# Designing a nanobody against a Flavobacterium ribosomal protein

How does a binder hold a surface that is part strand and part helix? A strand edge offers backbone hydrogen bonds, which demand precise geometry, while the helix at this site mixes acidic, basic and nonpolar side chains, each suited to different company. The target is a sigma 54 modulation/S30EA-like ribosomal protein from Flavobacterium, and the binder is a 126-residue nanobody. All structures and binding effects here are computed predictions, not experimental findings.

Target sequence: MQIQYNISNIGEEDQRIVERLDDLFNSNLSRFTEKITRLEVHLSDENSHKEGQNDKRCMLEARIAGVSPIAVTSQASSFDEASKIASGKLKNKLDTIFDKLKN

Starting nanobody: QVQLQESGGGLVQAGGSLRLSCAASGNTSNIVTMGWYRQAPGKERELVASILSSGSIDYADSVKGRFTISRDNAKNTVYLQMNSLKPEDTAVYYCAAVTRLPVPGGPGINPYQMYWGQGTQVTVSS

The predicted pose of the binder on its target:
């Protein structure tokens, strides 16, 4: 599984985030690493004037041979939290698609 | 594309030391981080140590004071000096590098990719 990180409005700490998220995504999506040819990760700080504290966005797009791309998005107070939520959403979608082989 | 080659793994008794090396080759000019991860059987892979191009270093709590990461920029090589080894340190140790992609991601977008070595076995006997 190839993972590409596209990060906007984040300083030089981008390298530390990539290390943590690579570990997270390979762990949470480990059952699908042979199915996913590429995972695109998009991180953005939704710098809004709203009073809300959930301004870190993670969008995941999974590329799978023979299947339309699968995308999920989440927002949270940190990129680590947003990415954890997004990976869970993606895992649930992939489970649904591929669990027909178990039953 | 970047290729990573680890060396220095092996069998050692508890209390002993090993030094791992990881040489990067290929398009190394865009490497921004190098580091070491490990995976014990039945466990998730975990960060051991990493060093940014700025020289900033991060260690896992379980190895602080025992392991030292260093980098030779002229050789594009990172080292992990492992002292006071314990059986709990037994794992496959992977070298990793974060690179900035040579193709622009657009205004305000920094595209990155992470590369992994094949791993080297470290076994600490009691």
């Amino acid at each position: 599984m190839q993972i590409q990180y596209n990060i906007s409005n984040i300083g030089e700490e981008d390298q530390r985030i990539v290390e943590r998220l690579d570990d997270l995504f390979n762990s949470n999506l480990s059952r699908f690493t042979e199915k996913i040819t590429r995972l695109e990760v998009h991180l953005s700080d939704e710098n809004s004037h709203k009073e809300g504290q959930n301004d870190k966005r993670c969008m995941l797009e999974a590329r799978i041979a023979g299947v339309s791309p699968i995308a999920v998005t989440s927002q949270a107070s940190s990129f680590d939290e947003a990415s954890k939520i997004a990976s869970g959403k993606l895992k649930n979608k992939l489970d649904t698609i591929f669990d027909k082989l178990k039953n | 594309q970047v290729q990573l080659q680890e060396s220095g793994g092996g069998l050692v008794q508890a209390g002993g030391s090993l030094r791992l090396s990881c040489a990067a080759s290929g398009n190394t000019s865009n490497i921004v981080t190098m580091g070491w991860y490990r995976q014990a059987p039945g466990k998730e892979r975990e960060l051991v140590a990493s060093i940014l191009s700025s020289g900033s270093i991060d260690y896992a709590d379980s190895v602080k004071g025992r392991f030292t990461i260093s980098r030779d920029n002229a050789k594009n090589t990172v080292y992990l000096q492992m002292n006071s080894l314990k059986p709990e340190d037994t794992a496959v140790y992977y070298c990793a590098a974060v690179t900035r992609l040579p193709v622009p991601g657009g205004p305000g977008i920094n595209p990155y990719q992470m590369y992994w070595g094949q791993g080297t076995q470290v076994t600490v006997s009691s």

Numbering runs sequentially along each chain rather than by an antibody scheme. In the starting model, the nanobody's CDR3 loop pairs with the target strand at Tyr5 and Ile7, while CDR2 meets the target helix around Arg16 and Glu19. Each candidate is made from the best design so far, called the parent.

## I51F/D58Y

The changes modeled here are I51F/D58Y, and they appear to impair binding. In the parent's CDR2, Ile51 has no steady target contact and Asp58 only grazes target Arg16. With two aromatic rings added, the candidate cannot be placed reliably on the target, so the contacts cannot say which change is responsible.

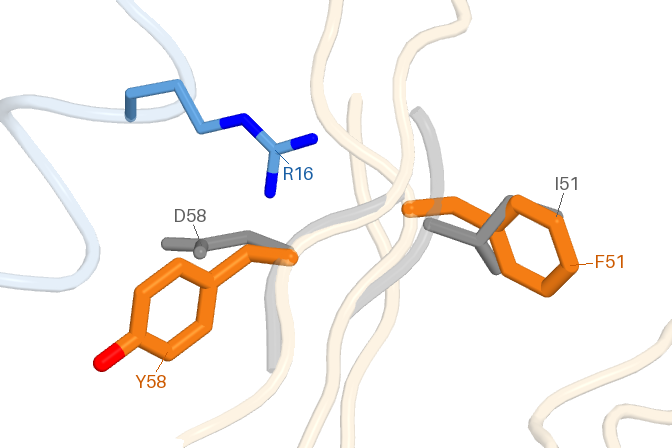
I51F/D58Y laid onto the parent's pose near target Arg16, with old side chains gray, new ones orange and target residues blue. Here and below, any dashes link polar atoms that lie close in one sampled model; the text follows the consensus of the predictions, so the two can differ.

## L52V/L101I

The binder is altered by L52V/L101I, and its predicted grip loosens. The parent's Leu52 rests against target Gln15 and Arg16, and its Leu101, in CDR3, against target Gln4. Both replacements stay nonpolar but branch closer to the backbone. No dependable pose results, suggesting that shape matters at one or both positions.

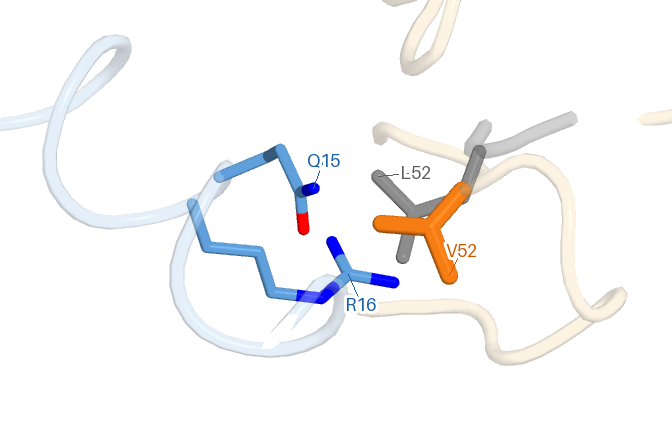
L52V beside target Gln15 and Arg16.

## I57T

Set against the parent, I57T roughly matches it in predicted binding. Isoleucine and threonine at this CDR2 position both merely brush target Arg16, which may be why a hydroxyl is tolerated. A salt bridge appears between binder Arg45 and target Asp22 without evident net benefit, and the change is not kept.

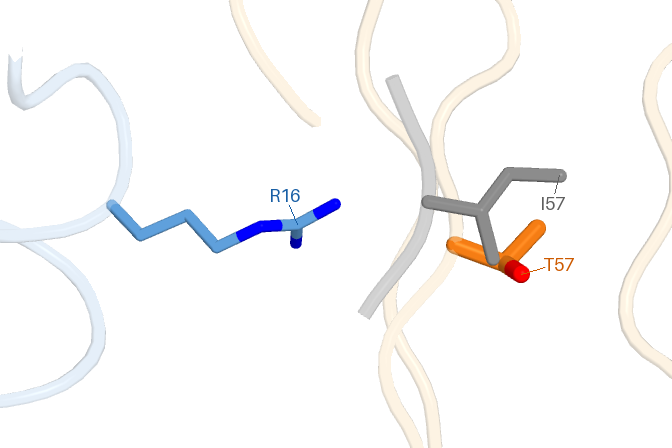
I57T near target Arg16.

## G108S/Y112E

With G108S/Y112E, the binder is expected to hold the target less firmly. In the parent's CDR3, Gly108 skims the target from Ile7 to Asn9. Binder Tyr112 does much more: its backbone pairs with target Tyr5, it lies against Ile7, Asp14 and Val18, and it hydrogen-bonds to Asp14. Glutamate would bring negative charge to a partly nonpolar, partly acidic patch. That is a plausible cause, but the changes come together and give no trustworthy pose.

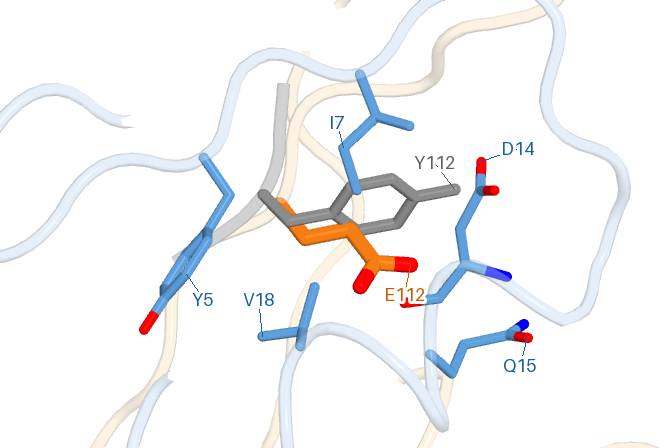
Y112E laid onto the parent's pose among target Tyr5, Ile7, Asp14, Gln15 and Val18.

## S50A/G108Y

From what the model says, S50A/G108Y likely diminishes binding. Binder Ser50, in CDR2, hydrogen-bonds to target Arg16 and Glu19, and alanine lacks the hydroxyl for this. Tyrosine at 108 meanwhile replaces a flexible glycine with a bulky ring beside the target strand. Either could hurt, and the candidate's placement is too uncertain to separate them.

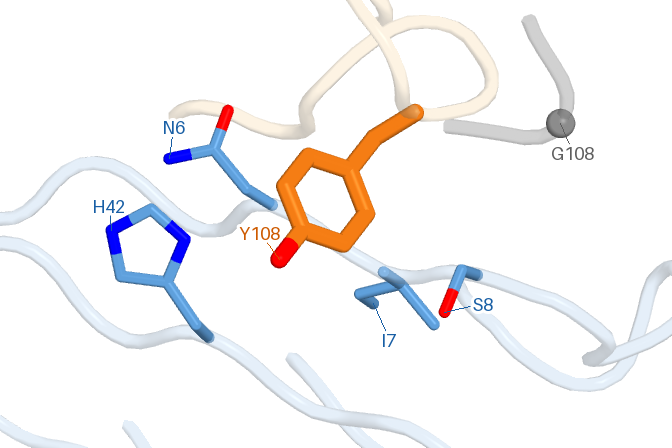
G108Y laid onto the parent's pose near target Asn6, Ile7, Ser8 and His42.

## Y112K

In the presence of Y112K, predicted binding appears diminished. This time binder Tyr112 changes alone. Lysine could in principle pair with target Asp14, yet no convincing complex emerges. A flexible, charged chain is probably a poor substitute for a ring against target Ile7 and Val18.

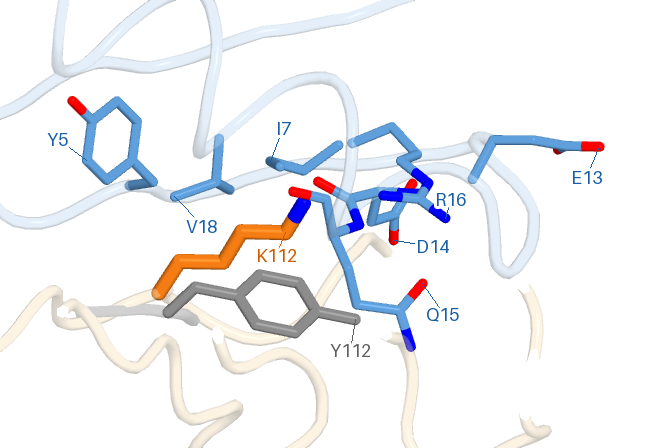
Y112K laid onto the parent's pose, with target residues including Tyr5, Ile7, Asp14 and Val18.

## V98T

The change modeled in this case is V98T, and it appears to weaken binding. The parent's Val98, in CDR3, touches Val18 on the target helix. Threonine has nearly the same shape but trades a methyl for a hydroxyl, and the model no longer settles on a pose. The likely cost is burying a polar group against a nonpolar partner.

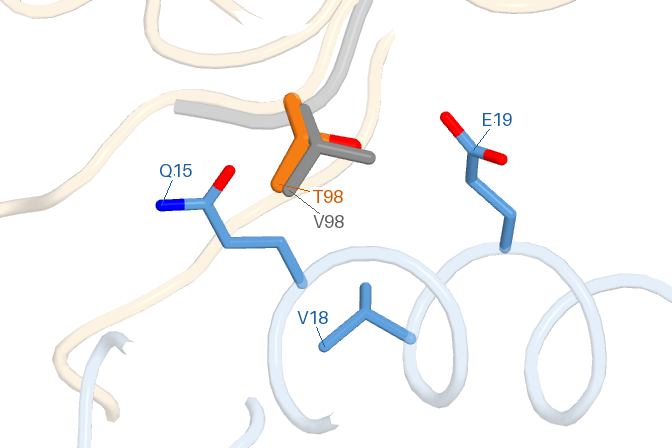
V98T facing target Gln15, Val18 and Glu19.

## L52N/Y112R

Altering the binder by L52N/Y112R loosens its computed grip. Asparagine replaces the leucine lying against target Gln15 and Arg16, and arginine replaces the ring against target Ile7 and Val18. Both loops may lose nonpolar packing, though without a reliable pose the new contacts are unknown.

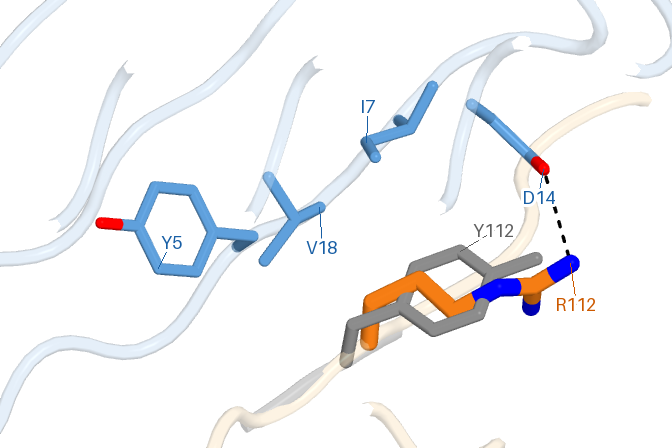
Y112R with target Tyr5, Ile7, Asp14 and Val18.

## S53G/D58K

Compared with the parent, S53G/D58K comes out ahead in predicted binding. Binder position 53 makes no steady target contact as either serine or glycine. Lys58 settles against target Arg16, which Asp58 hardly reached, while binder Thr33 loses its packing with target Glu19.

Charge alone would not suggest this result, since lysine and arginine are both positive. Lysine's long hydrocarbon stem may supply useful packing, or glycine may let CDR2 adjust, but neither change is tested alone. Both are carried forward in the new parent.

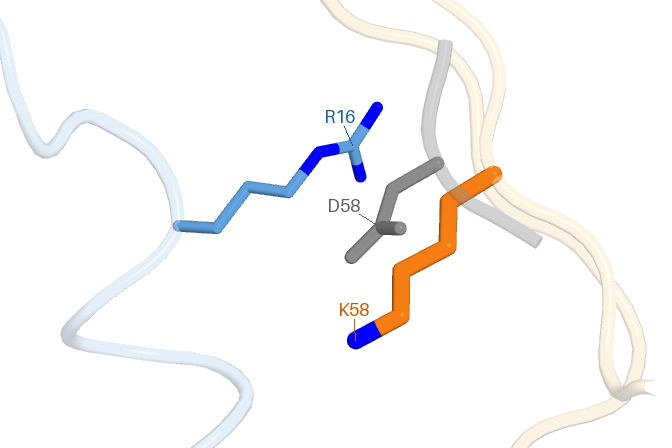
D58K beside target Arg16.

## G108I

With G108I, the modeled binder holds the target less firmly. Binder Gly108 lightly touches target Ile7, Ser8 and Asn9, whereas Ile108 makes no lasting contact. New packing elsewhere, of binder Leu52 with target Glu12 and binder Met114 with target Glu19, does not compensate. Glycine may permit a loop shape that other residues resist, which would also fit the serine and tyrosine candidates.

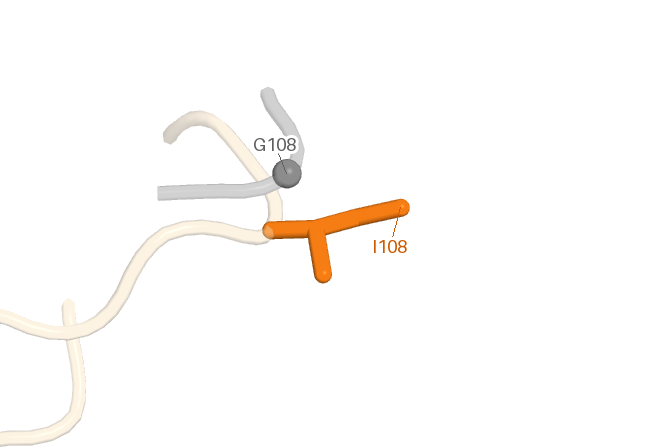
G108I with the parent laid onto the new pose and no target residue close enough to draw.

## T33R/N110D

According to the model, T33R/N110D likely diminishes binding greatly. The parent's Thr33, in CDR1, just reaches target Glu19, and its Asn110, in CDR3, pairs backbone to backbone with target Ile7. Arginine might reach Glu19, but it also brings bulk and positive charge near target Arg16. Aspartate might be repelled by target Asp14, a partner of Asn110 in the starting design. With no credible pose, both explanations remain conjecture.

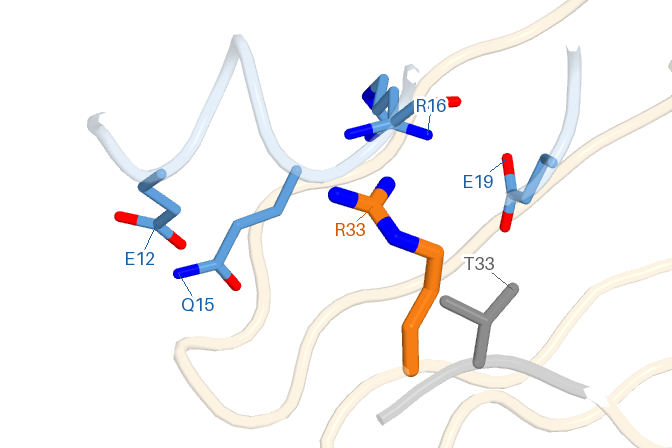
T33R among target Glu12, Gln15, Arg16 and Glu19.

## P111V

With P111V present, computed binding appears enhanced. Binder Pro111 sits between the strand-pairing residues 110 and 112 and only grazes target Gln4, Tyr5 and Asn6. Valine packs against Gln4. It also favors an extended backbone, whereas proline fits strands poorly, so it may steady the pairing on either side. This candidate becomes the parent.

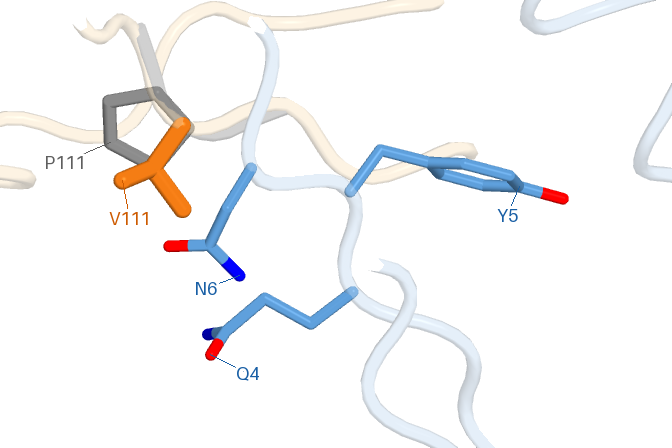
P111V alongside target Gln4, Tyr5 and Asn6.

## S50R

Here the modeled change is S50R, and it appears to impair binding. In place of serine's hydrogen bonds to target Arg16 and Glu19, arginine lies against both, forming a salt bridge with Glu19 but putting like charge beside Arg16. Binder Leu52, Ser56 and Lys58 all lose interactions with Arg16.

Gains elsewhere, including a salt bridge from binder Arg45 to target Asp23, do not make up the difference. A new ion pair can apparently cost more than it earns when it disturbs the surrounding contacts.

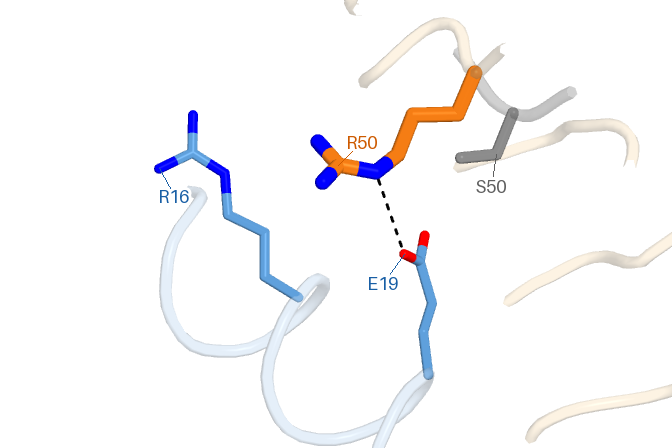
S50R with target Arg16 and Glu19.

## S50K

The binder is altered by S50K, and its predicted grip loosens sharply. Lysine, like arginine, replaces the small hydroxyl that serves target Arg16 and Glu19 with a long, positive side chain. Crowding and repulsion are again plausible, but there is no dependable pose to explain why lysine fares worse.

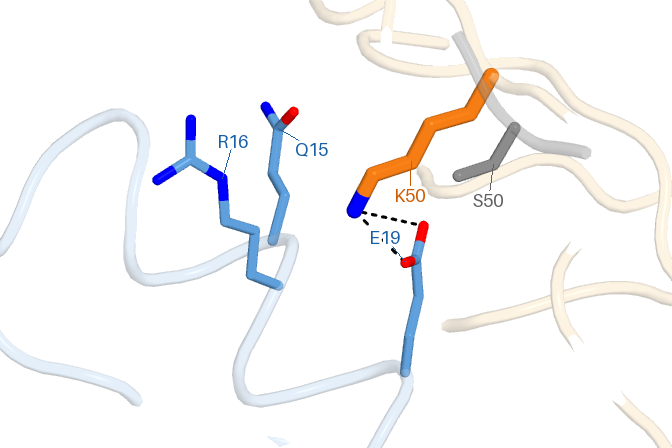
S50K near target Gln15, Arg16 and Glu19.

## Y112V

Against the parent, Y112V falls short in predicted binding. In this parent, Tyr112 pairs with the backbone of target Tyr5 and contacts target Ile7, Ile10 and Val18. Valine keeps only Ile7 as a packing partner, and the pose shifts: its backbone now bonds to Ile7, while binder Asn110 loses that bond. Binder Met114 also moves from target Asp22 to Tyr5. Nonpolar character alone seems insufficient, and the ring may help keep the strands in register.

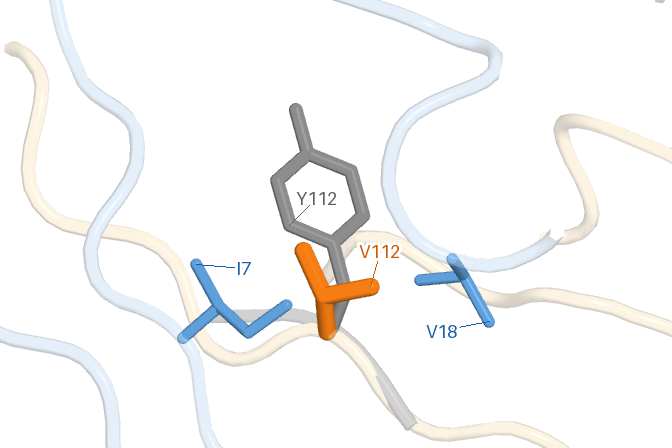
Y112V near target Ile7 and Val18, with the parent laid onto the new pose.

## S50G/Y112L

With S50G/Y112L, the binder is predicted to hold the target far less firmly. Gly50 loses serine's hydrogen bonds and scarcely touches target Arg16, which also loses interactions with binder Ser56 and Lys58. Leu112 keeps the backbone bond to target Tyr5 but packs only against Ile10, giving up Ile7 and Val18. Binder Tyr37 gains a hydrogen bond to target Glu19 without rescuing the candidate. The large drop may reflect weakening both parts of the interface at once.

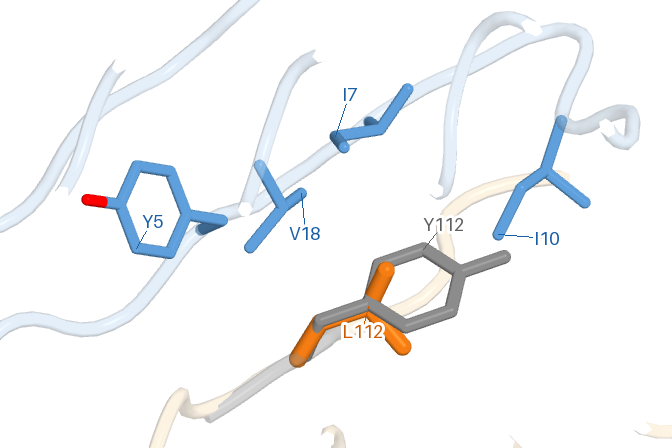
Y112L among target Tyr5, Ile7, Ile10 and Val18.

## T99A/G105A

The model indicates that T99A/G105A likely enhances binding. Neither CDR3 position has a steady target contact before or after, so the contacts do not explain the gain. An effect on loop shape is possible, since alanine restricts the backbone more than glycine does, but neither change can be credited alone. Both pass into the new parent.

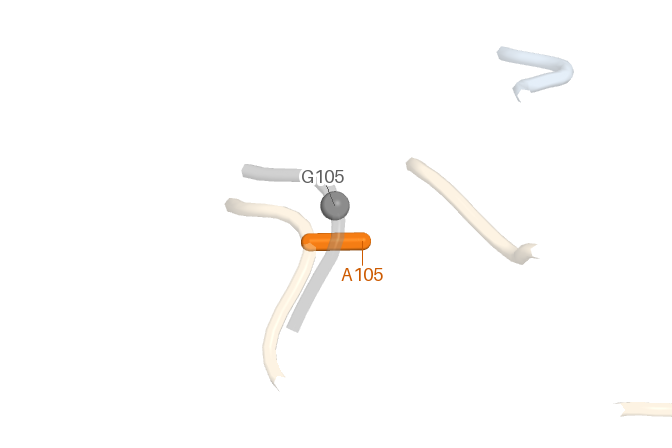
G105A, with no target residue near enough to draw.

## Y112D/Q113N

In the presence of Y112D/Q113N, predicted binding appears greatly diminished. The parent's Tyr112 covers target Ile7 and Val18, and its Gln113 lies against target Gln2 and hydrogen-bonds to it. Aspartate offers a short, charged group to a nonpolar patch, and asparagine may be too short to reach Gln2. These are inferences from the parent, because the candidate has no reliable pose, and the changes are dropped.

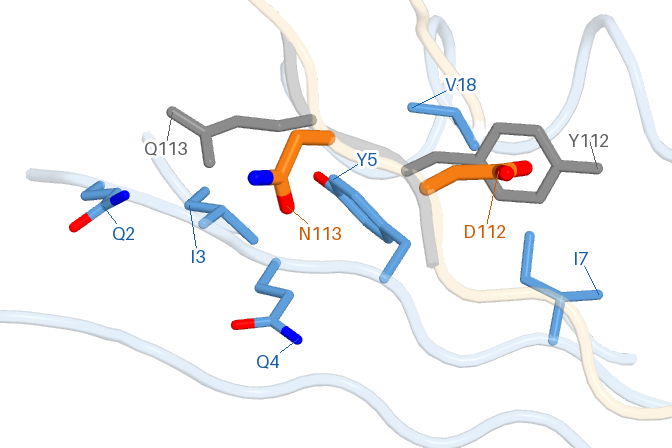
Y112D/Q113N with target Gln2, Ile3, Gln4, Tyr5, Ile7 and Val18.

## S53G/D58K/T99A/G105A/P111V

The best design overall combines S53G/D58K, P111V and T99A/G105A. Its predicted binding is far better than that of the start, and confidence in its modeled interface is moderate.

Final nanobody: QVQLQESGGGLVQAGGSLRLSCAASGNTSNIVTMGWYRQAPGKERELVASILGSGSIKYADSVKGRFTISRDNAKNTVYLQMNSLKPEDTAVYYCAAVARLPVPAGPGINVYQMYWGQGTQVTVSS

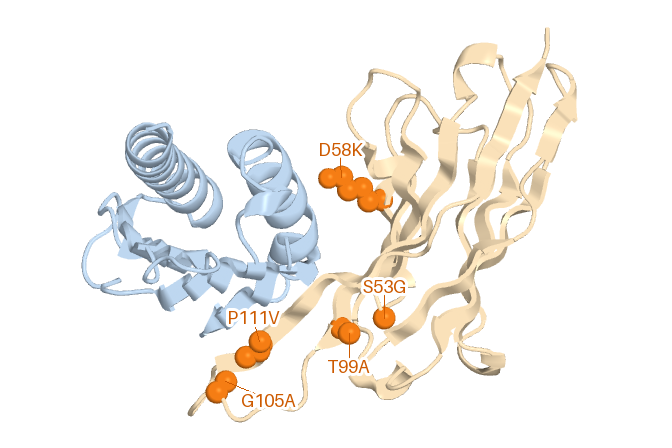
The whole final complex, with the target pale blue, the binder pale orange and side chains that differ from the start as orange spheres.

## What this target wants from a binder

Along the target strand, the predictions favor an extended CDR3 in which binder Asn110 and Tyr112 pair with the backbones of target Ile7 and Tyr5, with valine rather than proline between them. They favor tyrosine at 112 against target Ile7 and Val18, a nonpolar Val98 beside that same Val18, and glycine at 108. Binder Leu101, Ile109, Gln113 and Met114 add contacts with target Gln4, Asn6, Gln2 and Asp22 respectively, though none is tested alone.

On the helix, the models favor a small hydrogen-bonding serine at binder position 50 for target Arg16 and Glu19, with binder Leu52, Ser56 and Lys58 gathered around Arg16 and Thr33 against Glu19.

The predictions argue against long, positive side chains at binder position 50, charged or smaller aliphatic ones at 112, a hydroxyl at 98 and bulk at 108. Every predicted gain comes from changing positions that had little or no target contact, while leaving the main contact residues in place.